Mutating a nanobody against a bacterial PhoU domain-containing protein

Target, a bacterial PhoU domain-containing protein: MLKVSASQRAAMSIAVDARRARELADAIHPELRAQGPDVMKAYAEDVAHGTILDTITQCYARGIRDKDQILNLCYIRFIINADVFKHESFAYILNNGLMHPYAKARHLILSFFAINAMRAGA

Starting nanobody, numbered sequentially like the target: QVQLQESGGGLVQAGGSLRLSCTASGRTFSIKSMGWFRQAPGKDREFVAAIPLFFNITDNAGSVKGRFTISRDNAKNTVYLQMNSLKPEDTAVYYCAASRNYLSNRPEDYDYWGQGTQVTVSS

All structures and outcomes here are computed from models of the interface, not measured.

The first mutant is Leu103Val, in the nanobody's CDR3, where leucine rests against target Phe113. It ranks lower than the starting design, which remains the incumbent. The complex cannot be modelled reliably, so one can only suspect that valine is too short to reach the ring.

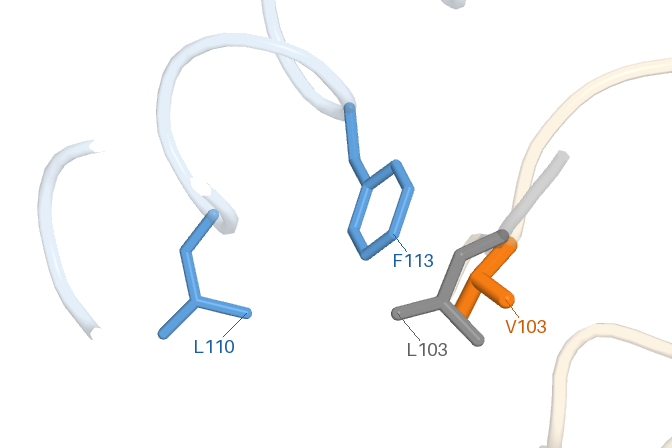
Leu103Val overlaid on the earlier pose near Leu110 and Phe113, with the old side chain gray, the new one orange and target residues blue. Only one of the repeated predictions is pictured each time, with dashes for its possible hydrogen bonds; the text counts only contacts that most of the models share.

Phe54Ile changes a CDR2 residue that touches target Gln35 and Tyr75. Predicted affinity increases sharply, and this becomes the incumbent. Isoleucine keeps only Tyr75. Nanobody Phe55 gains target Phe112, while nanobody Ile57 loses target Ile109 and Leu110. A smaller, branched side chain may let the loop settle differently, to Phe55's advantage.

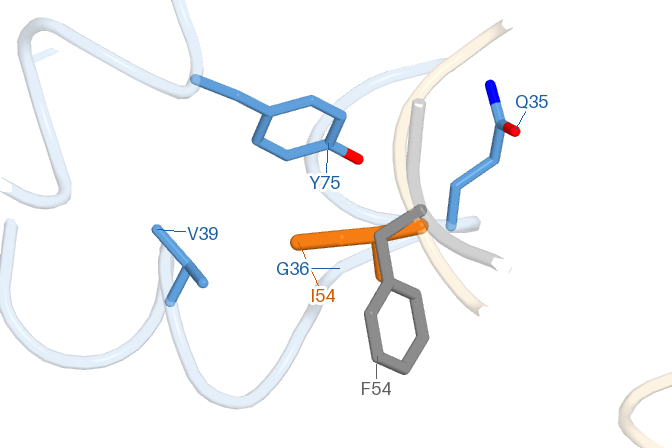
Phe54Ile with target Gln35, Gly36, Val39 and Tyr75.

Asn101Ala trims a CDR3 residue lying against target Ala117. Computed binding goes up, so the mutation is carried forward alongside Ile54. Alanine keeps the same contact, and a methyl group probably suits that nonpolar neighbor better than an amide does.

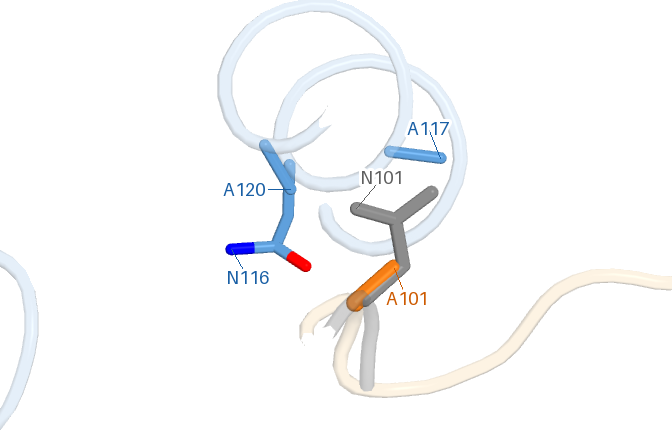
Asn101Ala with target Asn116, Ala117 and Ala120.

Next, Ile54Phe is paired with Leu103Gly. In the updated incumbent, Ile54 touches target Gln35, Gly36 and Tyr75 and makes a backbone hydrogen bond to Gln35, while Leu103 meets target Phe113. The pair ranks much lower and is dropped. No dependable pose emerges. Glycine removes a hydrophobic side chain and phenylalanine undoes an earlier gain, so either could contribute.

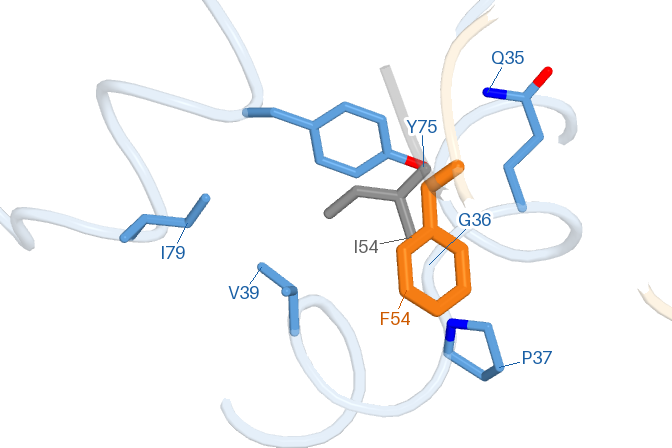
Ile54Phe overlaid on the earlier pose, near target Gln35, Gly36 and Tyr75.

Tyr102Trp and Asp109Thr come together in CDR3. Tyr102 sits against target Ile79, Phe112, Phe113 and Asn116, with a backbone hydrogen bond to Asn116, whereas Asp109 only grazes target Ala117. The combination is computed to be very unfavorable and is discarded. Its placement on the target is uncertain. Tryptophan may be too large for the tyrosine's site, though the two mutations cannot be separated.

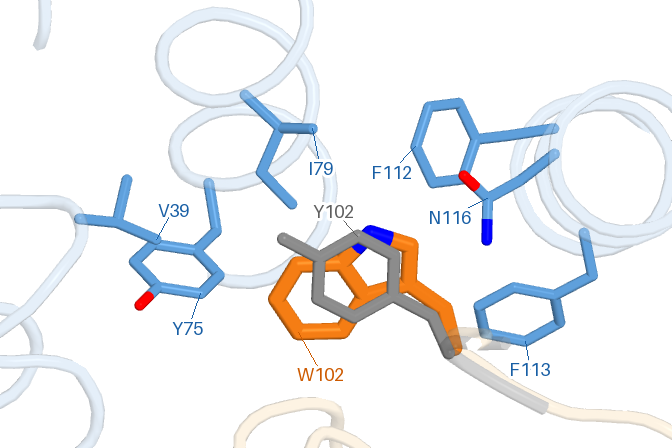
Tyr102Trp with target Ile79, Phe112, Phe113 and Asn116.

Ile54Phe is then tried alone, replacing the isoleucine beside target Gln35, Gly36 and Tyr75. Predicted affinity decreases steeply, and Ile54 stays. There is no trustworthy pose to inspect, but the reversion evidently needs no help from Leu103Gly to cause a large drop.

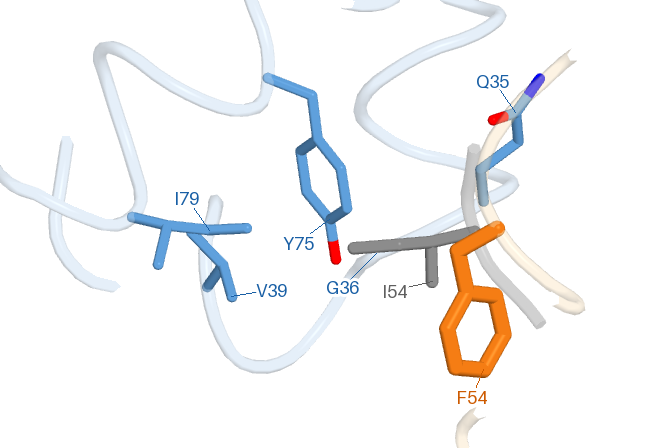
Ile54Phe with target Gln35, Gly36, Val39 and Tyr75.

Another mutant combines Ile54Phe, at that same site, with Asp111Leu, at a CDR3 position with no consistent target contact. It ranks far below the incumbent. Phenylalanine touches target Gln35 and Tyr75 but lacks the Gly36 contact and backbone hydrogen bond, and Leu111 finds no steady partner. Nanobody Phe55 loses target Phe112, and nanobody Asn56 loses a hydrogen bond to Gln35. The ring seems to disturb its neighbors, while any effect of Leu111 is unresolved.

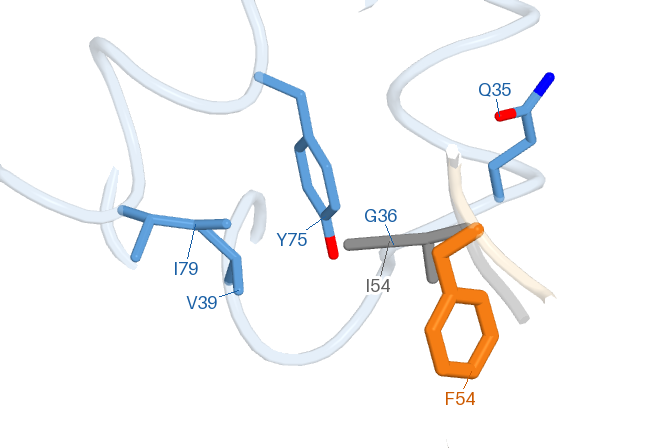
Ile54Phe, from the pairing with Asp111Leu, near target Gln35, Gly36 and Tyr75.

Ile54Glu puts a charge where isoleucine meets target Gln35, Gly36 and Tyr75. Computed binding goes down a long way, and the incumbent stands. The model settles on no clear pose. Plausibly, a carboxylate is costly to bury against Tyr75 and makes a poor substitute for a hydrocarbon.

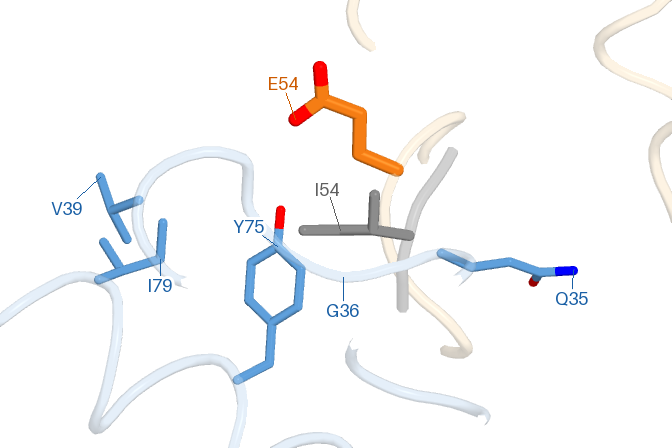
Ile54Glu with target Gln35, Gly36, Val39 and Tyr75.

Ile54Val shortens the same side chain by one carbon. This is computed to be strongly unfavorable and is not kept. Valine retains target Gly36, Tyr75 and the backbone hydrogen bond to Gln35, losing just the packing against Gln35. That suggests a fit sensitive to size, although the contacts hardly explain so large a drop.

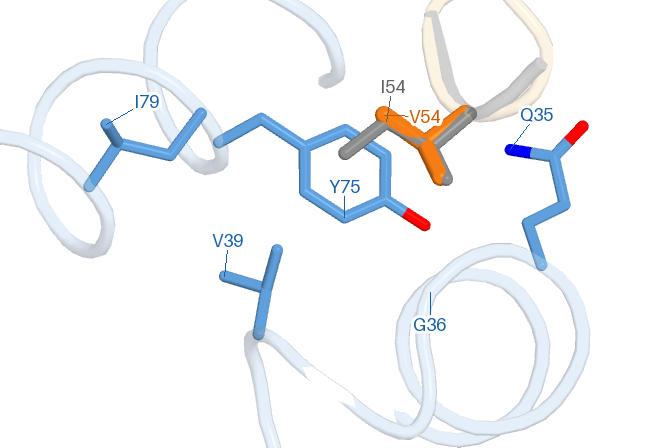
Ile54Val with target Gln35, Gly36, Val39 and Tyr75.

Leu103Arg replaces the leucine on target Phe113 with a long, charged residue. Predicted affinity decreases greatly, so leucine stays. Arginine still reaches Phe113, but nanobody Ala101 loses target Ala117 and nanobody Tyr102 loses its backbone hydrogen bond to target Asn116. Accommodating it probably shifts CDR3. Taken with valine, this points to a preference for leucine's size and nonpolar character.

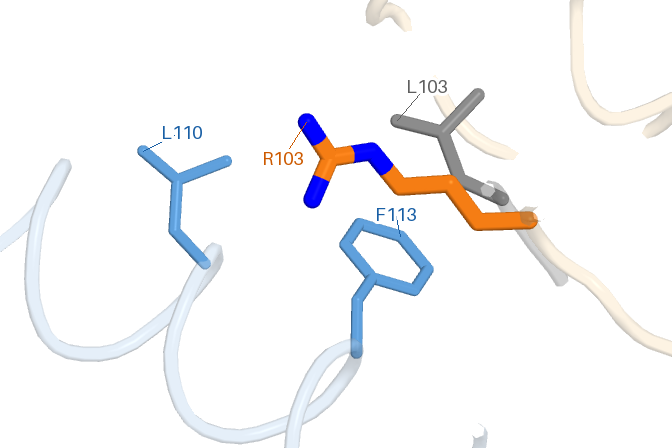
Leu103Arg with target Leu110 and Phe113.

Ile54His arrives with Ser104Ala, changing the isoleucine beside target Gln35, Gly36 and Tyr75 and a CDR3 serine that brushes target Ala117. The mutant ranks much lower and is set aside. Histidine only skims Gln35 and Tyr75, and Ala104 has no lasting contact. Nanobody Tyr102 also loses target Ile79 and its hydrogen bond to target Asn116. A polar ring may fill isoleucine's place badly, but Ser104Ala could share the blame.

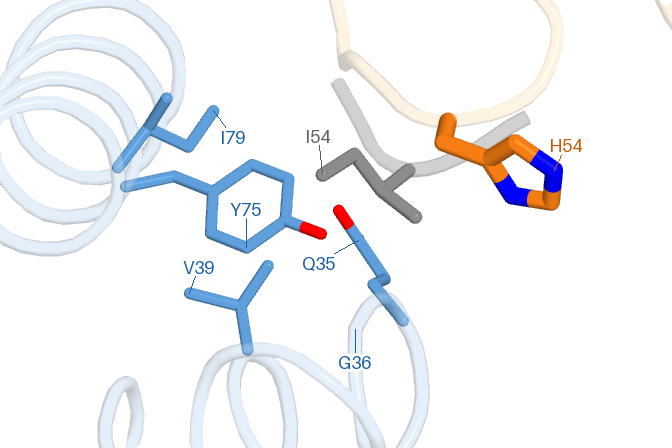
Ile54His with target Gln35, Gly36, Val39 and Tyr75.

Ala101Tyr enlarges the residue facing target Ala117. Computed binding goes down, and alanine is retained. Tyrosine keeps Ala117 and adds target Ala120, but nanobody Ile54 loses target Gly36, and the backbone hydrogen bond from nanobody Tyr102 to target Asn116 disappears. Since alanine also outranks asparagine, a small side chain seems to seat this loop best.

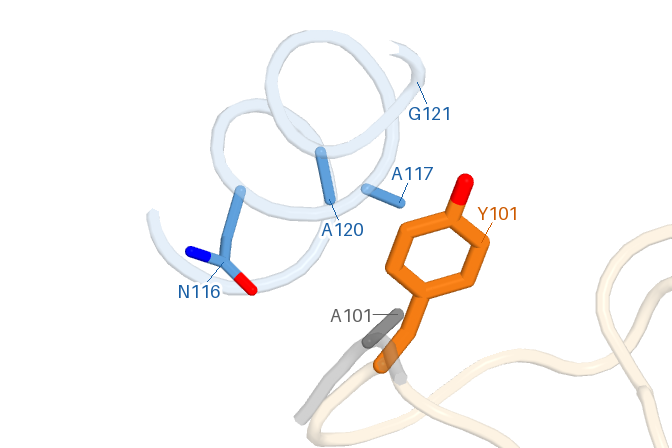
Ala101Tyr with target Asn116, Ala117 and Ala120.

Asn56Met changes a CDR2 residue that hydrogen bonds to target Gln35 and Asp68, lies against Asp68 and Leu71, and bonds through its backbone to Asn72. The swap is computed to be highly unfavorable and is left behind. Methionine keeps the backbone bond and still touches Asp68, but loses Leu71 and the hydrogen bonds to Gln35 and Asp68. The target's carboxylate presumably needs a polar partner.

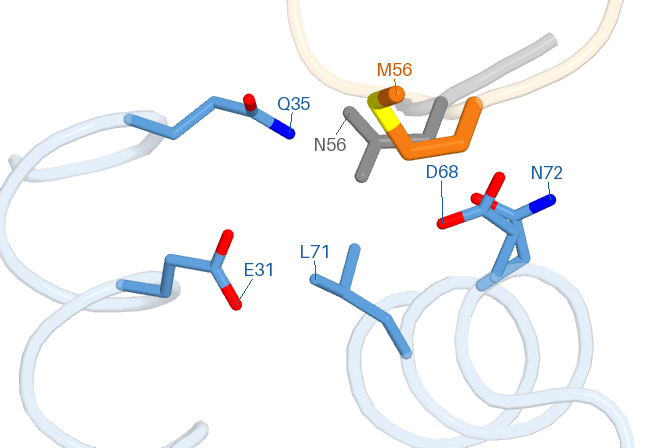
Asn56Met with target Gln35, Asp68, Leu71 and Asn72.

Asn56Arg and Ile57Thr change that same asparagine and the adjacent CDR2 isoleucine, which touches target Phe113. Predicted affinity increases, and the pair joins the incumbent. Arginine forms salt bridges with target Glu31 and Asp68 while preserving the Leu71 contact and backbone bond to Asn72. Threonine still touches Phe113. Target Gln35 now hydrogen bonds to nanobody framework Asn74 instead of nanobody Arg72 and Asn56, and nanobody Ile54 loses target Gly36. Charge pairing is an attractive explanation, but neither mutation is tested alone.

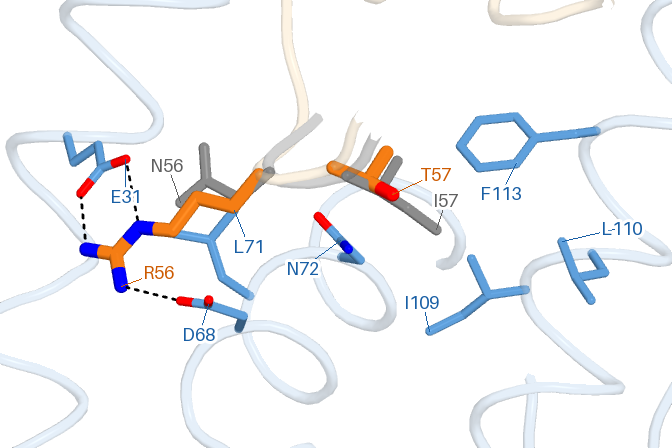
Asn56Arg and Ile57Thr with target Glu31, Asp68, Leu71, Asn72 and Phe113.

Phe55Met alters the CDR2 residue nestled among target Asn72, Tyr75, Ile76, Ile79, Phe112 and Phe113. It ranks far lower, so phenylalanine remains. Methionine misses Ile79 and Phe112, and nanobody Tyr102 loses its hydrogen bond to target Asn116. A thin, flexible chain apparently cannot fill this largely hydrophobic site as a ring does.

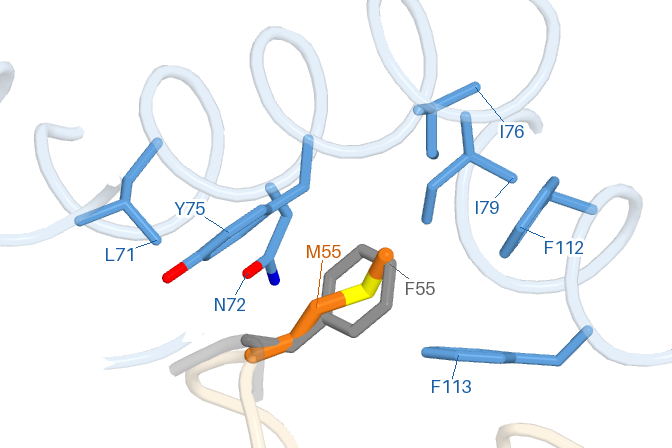
Phe55Met with target Tyr75, Ile76, Ile79, Phe112 and Phe113.

Ile54Phe is now tried in the Arg56 and Thr57 background, where isoleucine touches only target Tyr75. Computed binding goes down sharply, and the incumbent holds. Phenylalanine reaches target Gln35 and Gly36 as well as Tyr75, so the contacts do not explain the drop. Touching more of the target does not guarantee a better fit.

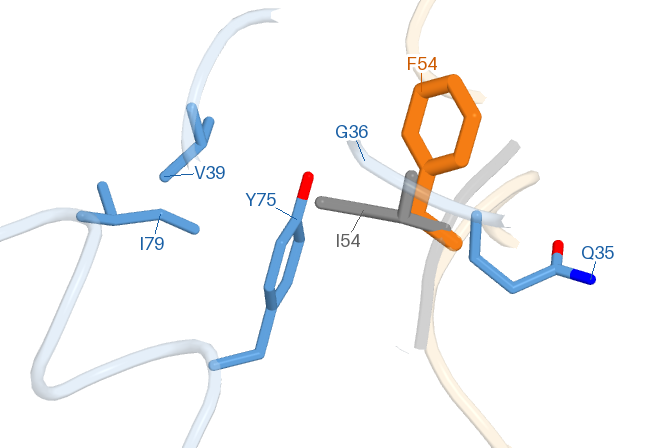
Ile54Phe in the Arg56 and Thr57 background, near target Gln35, Gly36 and Tyr75.

The best design carries Phe54Ile, Asn56Arg, Ile57Thr and Asn101Ala. It ranks far above the start, and its interface is predicted with confidence.

Final nanobody: QVQLQESGGGLVQAGGSLRLSCTASGRTFSIKSMGWFRQAPGKDREFVAAIPLIFRTTDNAGSVKGRFTISRDNAKNTVYLQMNSLKPEDTAVYYCAASRAYLSNRPEDYDYWGQGTQVTVSS

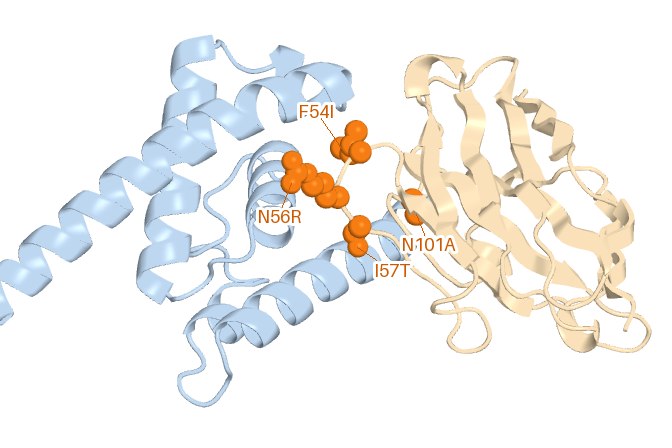
The final complex, with the target pale blue, the nanobody pale orange and side chains that differ from the start as orange spheres.

The predictions favor a binder that covers this target's helical, hydrophobic patch with closely fitted side chains from CDR2 and CDR3. Nanobody Phe55 and Tyr102 supply aromatic rings against target Ile79, Phe112 and Phe113, with Tyr102's backbone bonded to target Asn116. Around them, the models prefer isoleucine at nanobody position 54 against target Tyr75, leucine at 103 against target Phe113, and a small alanine at 101 facing target Ala117. Nanobody position 56 appears to need a hydrogen bond donor for target Asp68, and arginine, tested only with Thr57, also reaches target Glu31.

The predictions argue against phenylalanine, glutamate or even valine at nanobody position 54, methionine at 55 or 56, bulk at 101, and a shorter or charged residue at 103. Histidine at 54 and tryptophan at 102 are suspect too, though each appears only in a double mutant.